The target is a nucleotidyltransferase domain-containing protein from Thermococcaceae.

Target sequence: MGLYDLVGRRIREAFGERVEEVIIFGSRVRGDFRPDSDLGVLLVLRDGIKPEDWDGIGELSAELTLKLGVSVMIVPHGPREDSLYTTAKTEGLAV

Starting minibinder sequence: PSNELDQFSDEEKAELAKLLLELAERVADRLGISKAPGRLRMYAIQALRREYLREIKEFIREIRRSGREATLEDVRDKIREWIAQ

Co-folded model of the target and the binder:
């Protein structure tokens, strides 16, 4: 099971049916990364971001960071199609 | 492989992850961002954790340069030192 598939699975386990999309993005997907570059993860939630989500995102990010040995930066996002979403969809890898 | 944390089991990594999160939260509180909006606080904690991950990896490399393998206790104690500061 690949590193990105593990991230996607863990996020879907944590957020369940709220998950619209999980997109790996940034330099690691583009191929221009350094060994210590963050692993960027856009987490699109169907019902938007709630205040109680921040603690869960922090815990999951820490878990994945230690498990993978690279910093995992989870960016939660509502179902809107702004420039961040568009860039992630264009160059990212859905998982 | 080049990831210094690969020597630890999944259970050991989970324990370290909890300590690392506690460290980042304490540093964020000391920096006065404990009352920031949840999104801003969360990003700050993620950024702090990234920097401490680098420090942990360097600490493990330092121990290896001294001629021995790092242990879970080495890393755990170092994180606890940082928490206590």
């Amino acid at each position: 099971m690949g590193l990105y598939d593990l991230v996607g699975r863990r996020i879907r386990e944590a957020f369940g049916e709220r998950v619209e999309e999980v997109i790996i993005f940034g330099s690691r997907v583009r191929g221009d990364f350094r060994p210590d570059s963050d692993l960027g993860v856009l987490l699109v939630l169907r019902d938007g971001i709630k205040p109680e989500d921040w603690d869960g995102i922090g815990e999951l990010s820490a878990e994945l960071t230690l498990k993978l040995g690279v910093s995992v930066m989870i960016v939660p996002h509502g179902p809107r199609e702004d420039s961040l979403y568009t860039t992630a969809k264009t160059e990212g890898l859905a998982v | 492989p080049s990831n210094e944390l690969d020597q630890f089991s999944d259970e050991e990594k989970a324990e370290l992850a909890k300590l690392l999160l506690e460290l980042a939260e304490r540093v964020a509180d000391r920096l006065g961002i404990s009352k920031a909006p949840g999104r801003l606080r969360m990003y700050a904690i993620q950024a702090l954790r990234r920097e401490y991950l680098r420090e942990i990896k360097e600490f493990i490399r330092e121990i290896r340069r001294s001629g021995r393998e790092a242990t879970l206790e080495d890393v755990r104690d170092k994180i606890r030192e940082w928490i206590a500061q």

Every structure and binding outcome described here is computed rather than measured.

If Leu53→Ser is introduced into the starting binder, which serves as the first parent, predicted binding is impaired. Leu53, on the binder's second helix, rests against target Val70, whereas the mutant cannot be placed reliably on the target. A small polar serine probably leaves this hydrophobic spot uncovered.

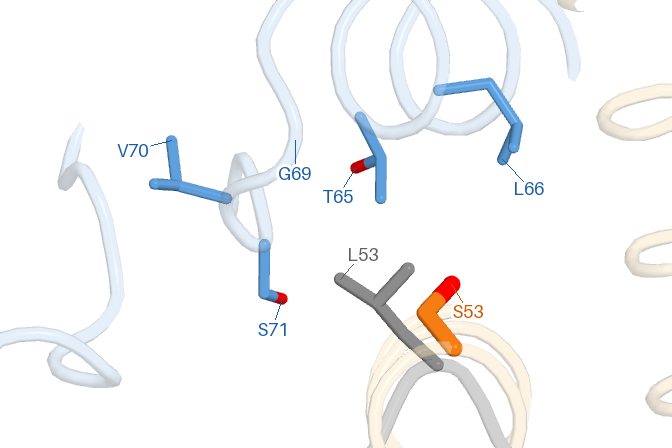
Leu53→Ser laid onto the parent's pose, with the old side chain gray, the new one orange, and target residues including Thr65, Val70 and Ser71 blue. Each close-up shows one of several predicted models, with close polar atoms joined by dashes; only those that persist from model to model count as bonds in the text.

According to the prediction, the Arg50→Val mutant binds the target less well than the parent. Arg50 extends from the second helix to form a salt bridge with target Asp38 and touch Ser71. Valine has neither the charge nor the reach for this, which may be why the mutant has no well-defined binding position.

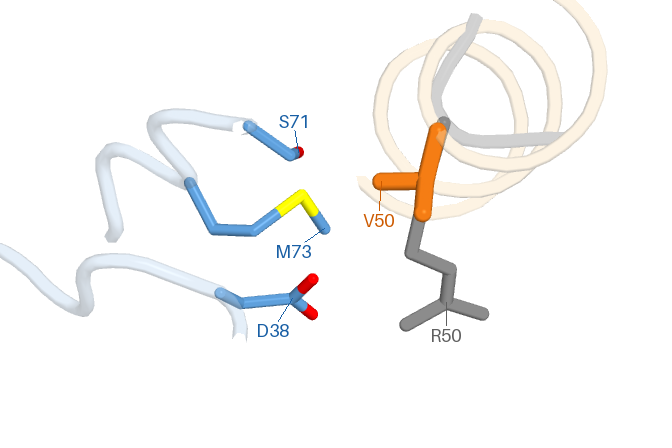
Arg50→Val beside target Asp38, Ser71 and Met73.

Checked computationally, Lys57→Thr looks like a downgrade. Lys57, further along the second helix, lies against target Gly69 and hydrogen-bonds to its backbone. The mutant's placement is uncertain, but threonine is plausibly too short to make that bond, and it is also less suited to a helix.

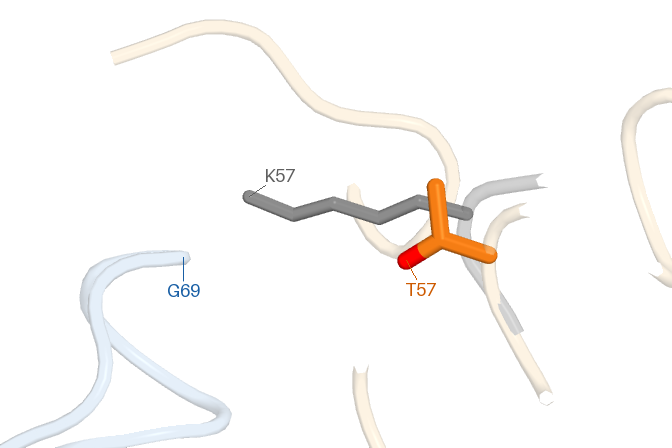
Lys57→Thr beside target Gly69.

The Leu53→Glu mutant shows reduced predicted binding. Glutamate is closer than serine to leucine's size, yet it too yields no dependable complex. Together the two swaps suggest that the contact with target Val70 calls for a nonpolar side chain, and that length alone is not enough.

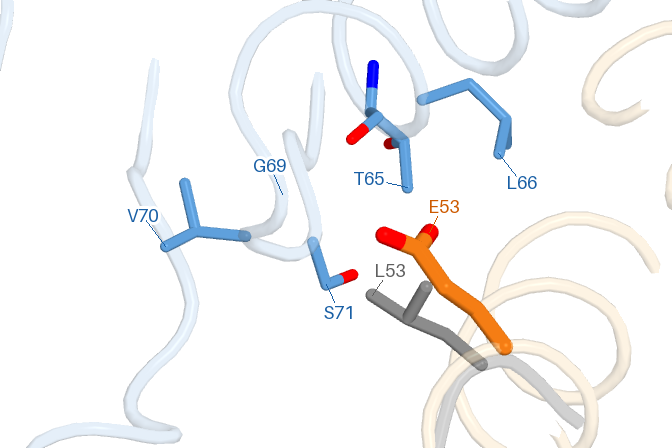
Leu53→Glu laid onto the parent's pose, near target Thr65, Val70 and Ser71.

If Leu20→Pro is introduced, binding is expected to suffer. Leu20, in the first helix, is among the binder side chains gathered around target Leu66, and the mutant finds no convincing position on the target. Proline lacks the backbone amide hydrogen that a helix needs, so distortion of the helix may matter as much as removal of the leucine.

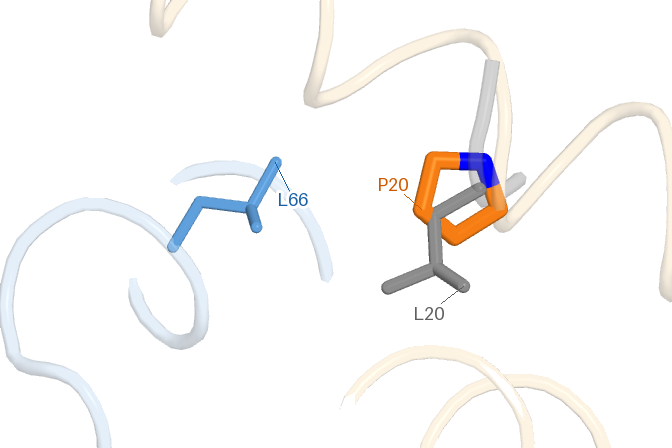
Leu20→Pro beside target Leu66.

The prediction has the Gln7→Pro mutant binding far better than the parent. Position 7 lies in the loop before the first helix, and neither residue keeps a steady contact with the target. Nearby, binder Asn3 moves its hydrogen bond from the backbone of target Leu68 to that of Gly69. Binder Lys13 loses its bond to the backbone of target Lys67, and binder Arg54 loses its salt bridge with target Asp36. These changes do not readily explain the gain, although proline may stiffen the loop in a favorable shape. This mutant becomes the parent.

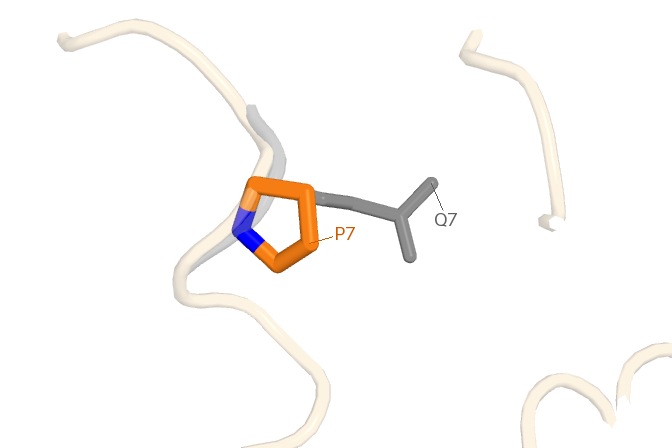
Gln7→Pro, with no target residue close enough to be drawn.

Assessed by computation, Pro37→Met looks like a large upgrade. Position 37, in the loop leading into the second helix, has no lasting contact with the target before or after the swap. Elsewhere, binder Lys35 gains a salt bridge with target Asp55, while binder Arg49 comes to rest against target Thr65 and hydrogen-bonds to Ser71. Releasing proline's constraint on the backbone may let the loop and helix settle more closely onto the target. The swap is carried forward alongside Pro7.

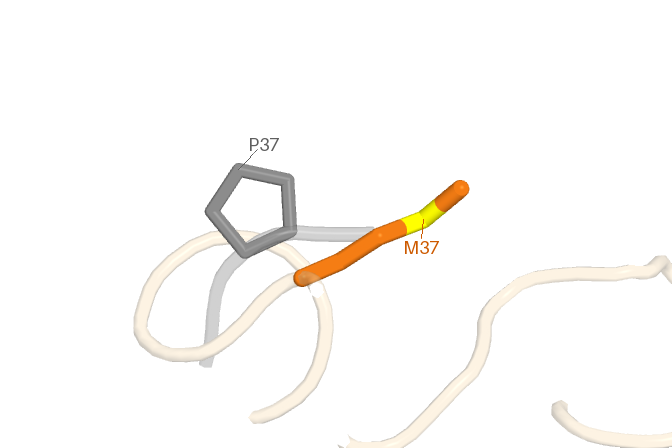
Pro37→Met, with no target residue near enough to appear.

The Ile45→Val mutant shows improved predicted binding. The swap trims one carbon from a second-helix side chain that does not consistently touch the target in either form. Relative to the parent, binder Ala17 gains contact with target Ala62, and binder Arg49 loses its close packing against target Ser61. A small adjustment between the binder's helices is possible, but the contacts leave the cause open. Val45 joins Pro7 and Met37 in the parent.

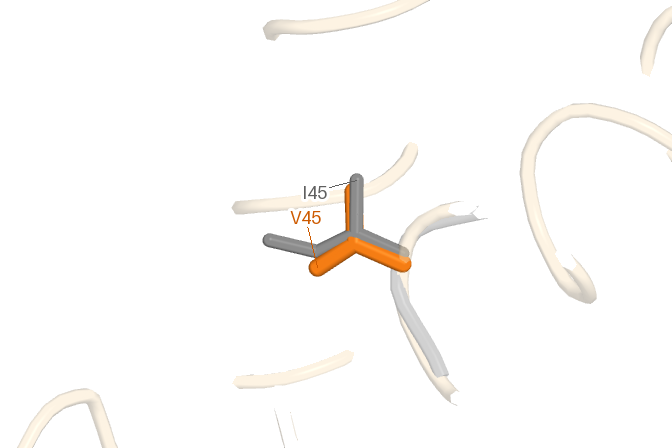
Ile45→Val, with no target residue within drawing range.

With Gln46→Val, the predicted verdict is weaker binding. From the second helix, Gln46 hydrogen-bonds to target Ser61 and to the backbone of Ile74, while lying against Ser61 and Met73. Valine keeps only the Met73 contact. Binder Asn3 and Leu16 also lose hold of target Gly69 and Leu66, respectively. A new salt bridge from binder Asp10 to target Lys67 does not compensate, nor do new contacts from binder Met42 and Tyr43 to target Val75 and Met73. Glutamine's amide appears valuable because it links a target helix to a target strand.

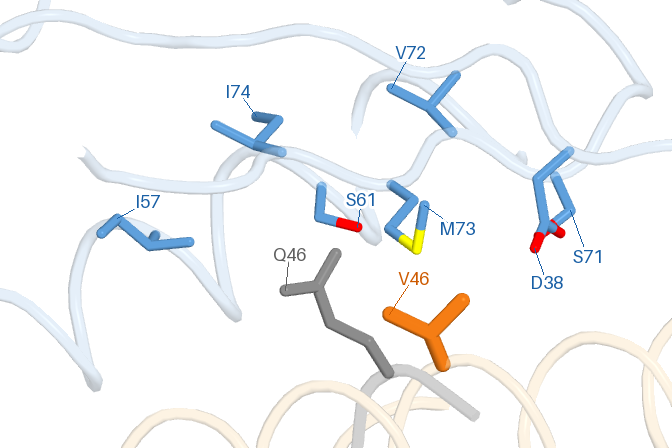
Gln46→Val among target residues including Ser61, Met73 and Ile74.

According to the prediction, the Lys13→Glu mutant binds far worse than the parent. Lys13, on the first helix, leans on target Leu66, while the mutant gives no trustworthy arrangement of the two proteins. The target helix ends just beyond Leu66, and the exposed backbone carbonyls at such a helix end tend to favor positive charge. A carboxylate may therefore be repelled here.

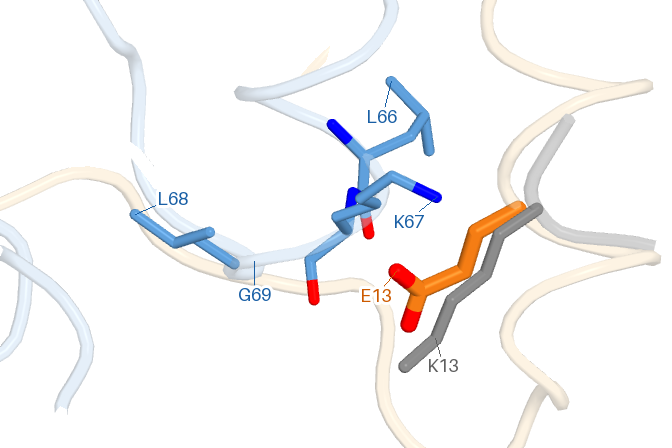
Lys13→Glu laid onto the parent's pose, near target Leu66, Lys67, Leu68 and Gly69.

In the computed comparison, Lys35→Arg looks neutral, and the parent keeps its lysine. Both residues form a salt bridge from the binder's loop to target Asp55, which suggests that either positively charged group will serve.

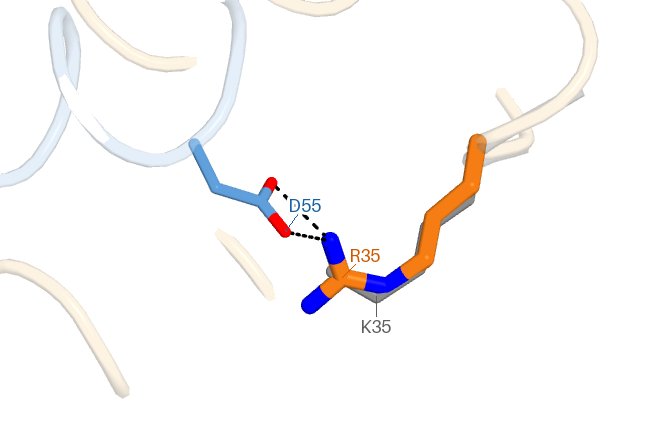
Lys35→Arg beside target Asp55.

The Ala47→Arg mutant shows essentially unchanged predicted binding and is not retained. Alanine at this second-helix position only grazes target Met73, and the much longer arginine does no more. The added side chain presumably points mostly into solvent.

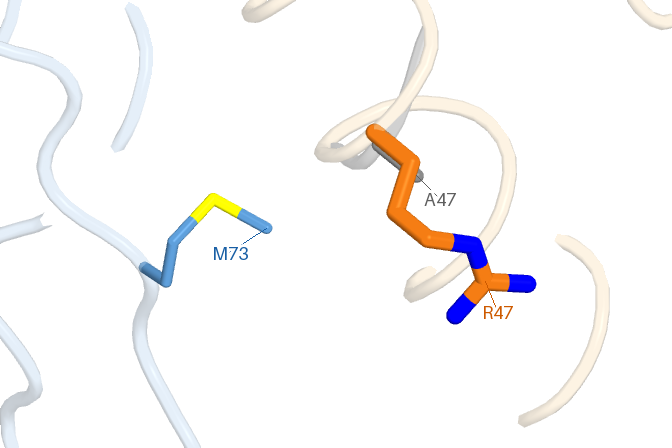
Ala47→Arg beside target Met73.

If Arg39→Ile is introduced, the expected result is poorer binding. Both residues, early in the second helix, touch target Trp54, but in the mutant binder Arg50 loses contact with target Met73. Arginine's flat, charged end can interact favorably with an aromatic ring, so a purely hydrophobic replacement may be the weaker partner for tryptophan.

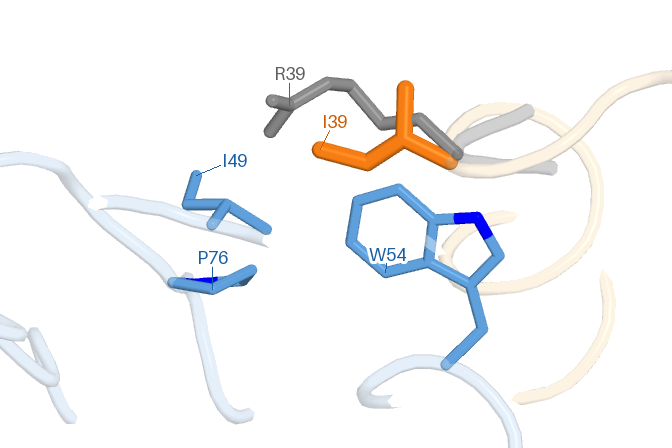
Arg39→Ile near target Ile49, Trp54 and Pro76.

The Leu53→Pro mutant is predicted to bind far less well than the parent. In this parent, Leu53 nestles against target Thr65, Val70 and Ser71, and with proline the binder's position becomes uncertain. Like serine and glutamate, proline cannot supply leucine's projecting nonpolar surface, and it probably disrupts the second helix as well.

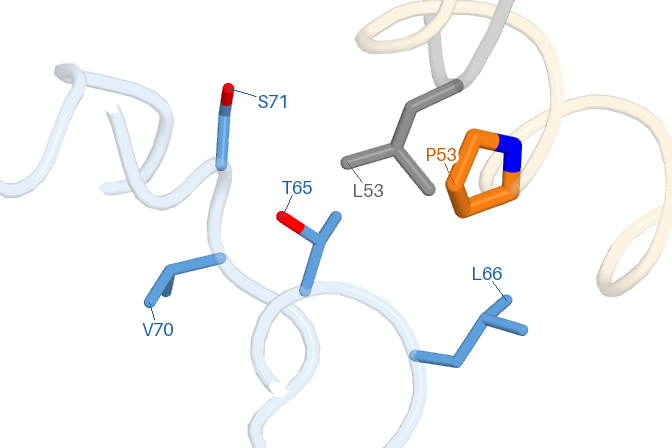
Leu53→Pro near target Thr65, Leu66, Val70 and Ser71.

When modelled, Leu5→Ile looks like an even trade, so the parent stands. Isoleucine in the binder's opening loop preserves the contact with target Leu66 and also reaches Gly69, while binder Leu53 loses touch with target Thr65. This position seems to accept either shape of aliphatic side chain.

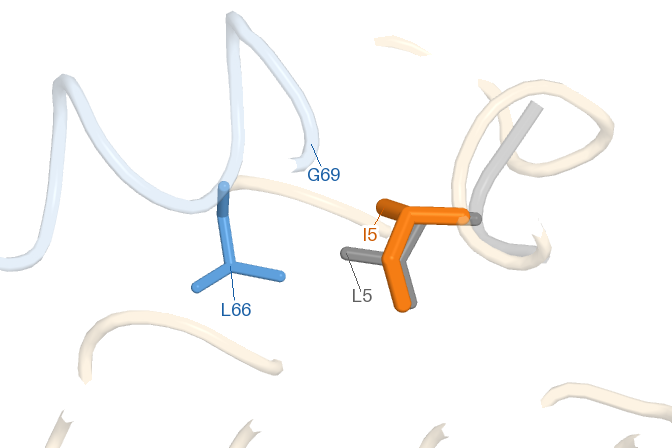
Leu5→Ile beside target Leu66 and Gly69.

The Leu16→Val mutant shows sharply reduced predicted binding. Valine still reaches target Leu66 from the first helix, but binder Leu53, on the second, loses its contact with target Val70. The shorter, β-branched residue may alter how the two helices sit together, although so modest a change in contacts only partly accounts for the size of the drop.

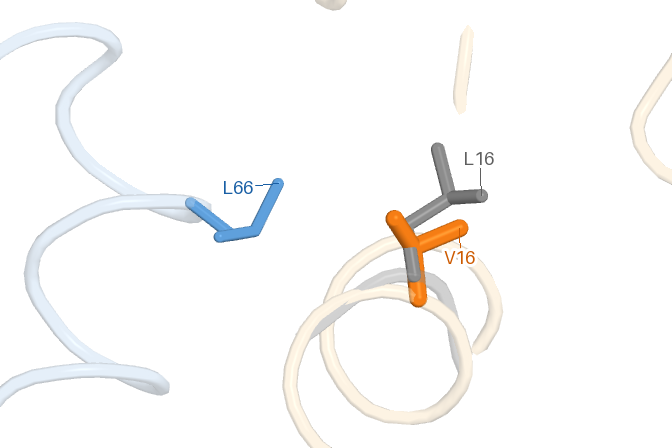
Leu16→Val beside target Leu66.

If Lys13→Arg is introduced, predicted binding stays about the same, and the swap is not carried forward. Arginine maintains the contact with target Leu66 and adds hydrogen bonds to the backbones of Leu66 and Lys67. Perhaps offsetting these, binder Ala17 parts from target Ala62 and binder Leu53 from target Thr65. Read alongside the glutamate mutant, this supports a preference for positive charge at position 13.

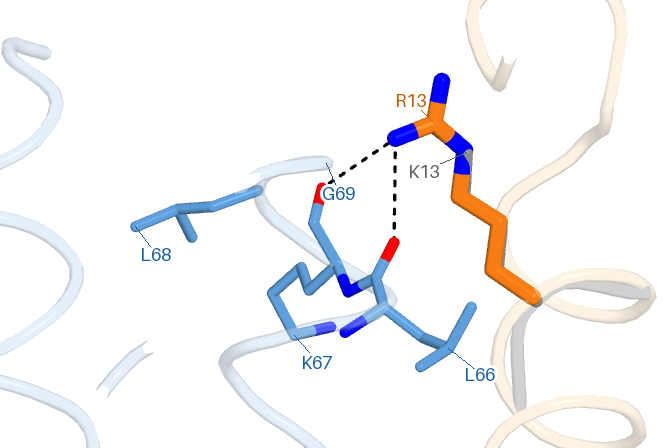
Lys13→Arg near target Leu66, Lys67, Leu68 and Gly69.

The prediction places the Arg50→His mutant below the parent. Histidine stays against target Ser71 and hydrogen-bonds to it, but gives up the salt bridge with Asp38 and the contact with Met73. Binder Arg49 regains its packing against target Ser61, and binder Arg54 its salt bridge with target Asp36, without making up the difference. As with valine, the likely shortcoming is the lack of a long, positively charged side chain that reaches target Asp38.

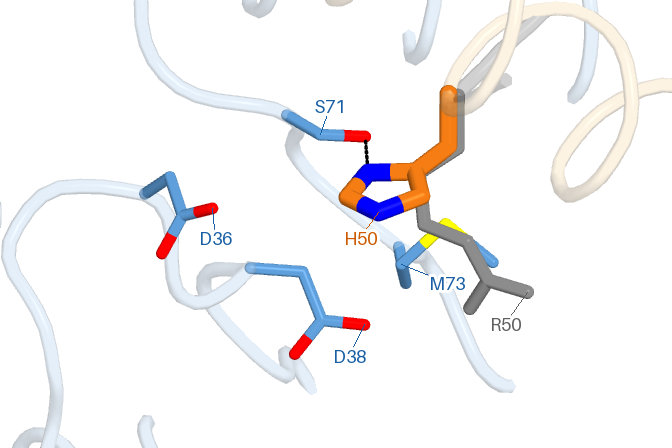
Arg50→His near target Asp36, Asp38, Ser71 and Met73.

Evaluated computationally, Met42→Gln looks like a severe downgrade. Met42, on the second helix, fits against a hydrophobic patch formed by target Trp54, Ile57 and Pro76. Glutamine still touches Trp54 and Ile57 but no longer Pro76. Binder Tyr43 also comes away from target Val75 and Pro76, and binder Arg49 shifts its packing from target Thr65 to Ser61. Because glutamine and methionine are similar in length, the penalty probably comes from placing a polar amide in nonpolar surroundings.

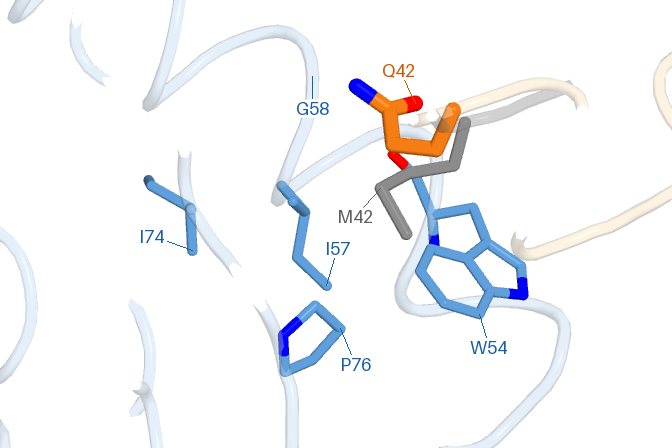
Met42→Gln among target residues including Trp54, Ile57 and Pro76.

The best design overall is Gln7→Pro + Pro37→Met + Ile45→Val. It is predicted to bind far better than the starting design, and its interface is modelled with confidence.

Final sequence: PSNELDPFSDEEKAELAKLLLELAERVADRLGISKAMGRLRMYAVQALRREYLREIKEFIREIRRSGREATLEDVRDKIREWIAQ

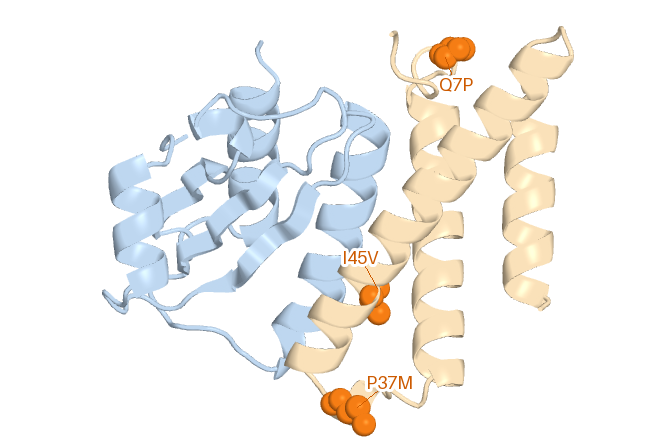
The whole final complex, with the target pale blue, the binder pale orange, and the side chains from Gln7→Pro + Pro37→Met + Ile45→Val as orange spheres.

Against this target, the predictions favor a binder that covers the exposed hydrophobic patches with well-fitted nonpolar side chains. Methionine at binder position 42 suits target Trp54, Ile57 and Pro76, with binder Tyr43 alongside. Leucine at 53 suits target Val70, while leucine at 16 and either leucine or isoleucine at 5 suit target Leu66.

Between these patches, the favored design uses its Gln46 and Arg49 to hydrogen-bond to target Ser61 and the backbone of the neighboring strand. Around them it places long, positively charged side chains: Arg50 for target Asp38, Arg39 for target Trp54, Lys57 for the backbone of target Gly69, and lysine or arginine at both 35 and 13, for target Asp55 and the end of the target helix.

The predictions argue against polar residues at binder positions 42 and 53, negative charge at 13, shorter side chains at 16, 39, 46, 50 and 57, and proline at helical positions 20 and 53. They also reward residues that make no steady contact with the target but may shape the binder that meets it: proline at 7, methionine rather than proline at 37, and valine at 45.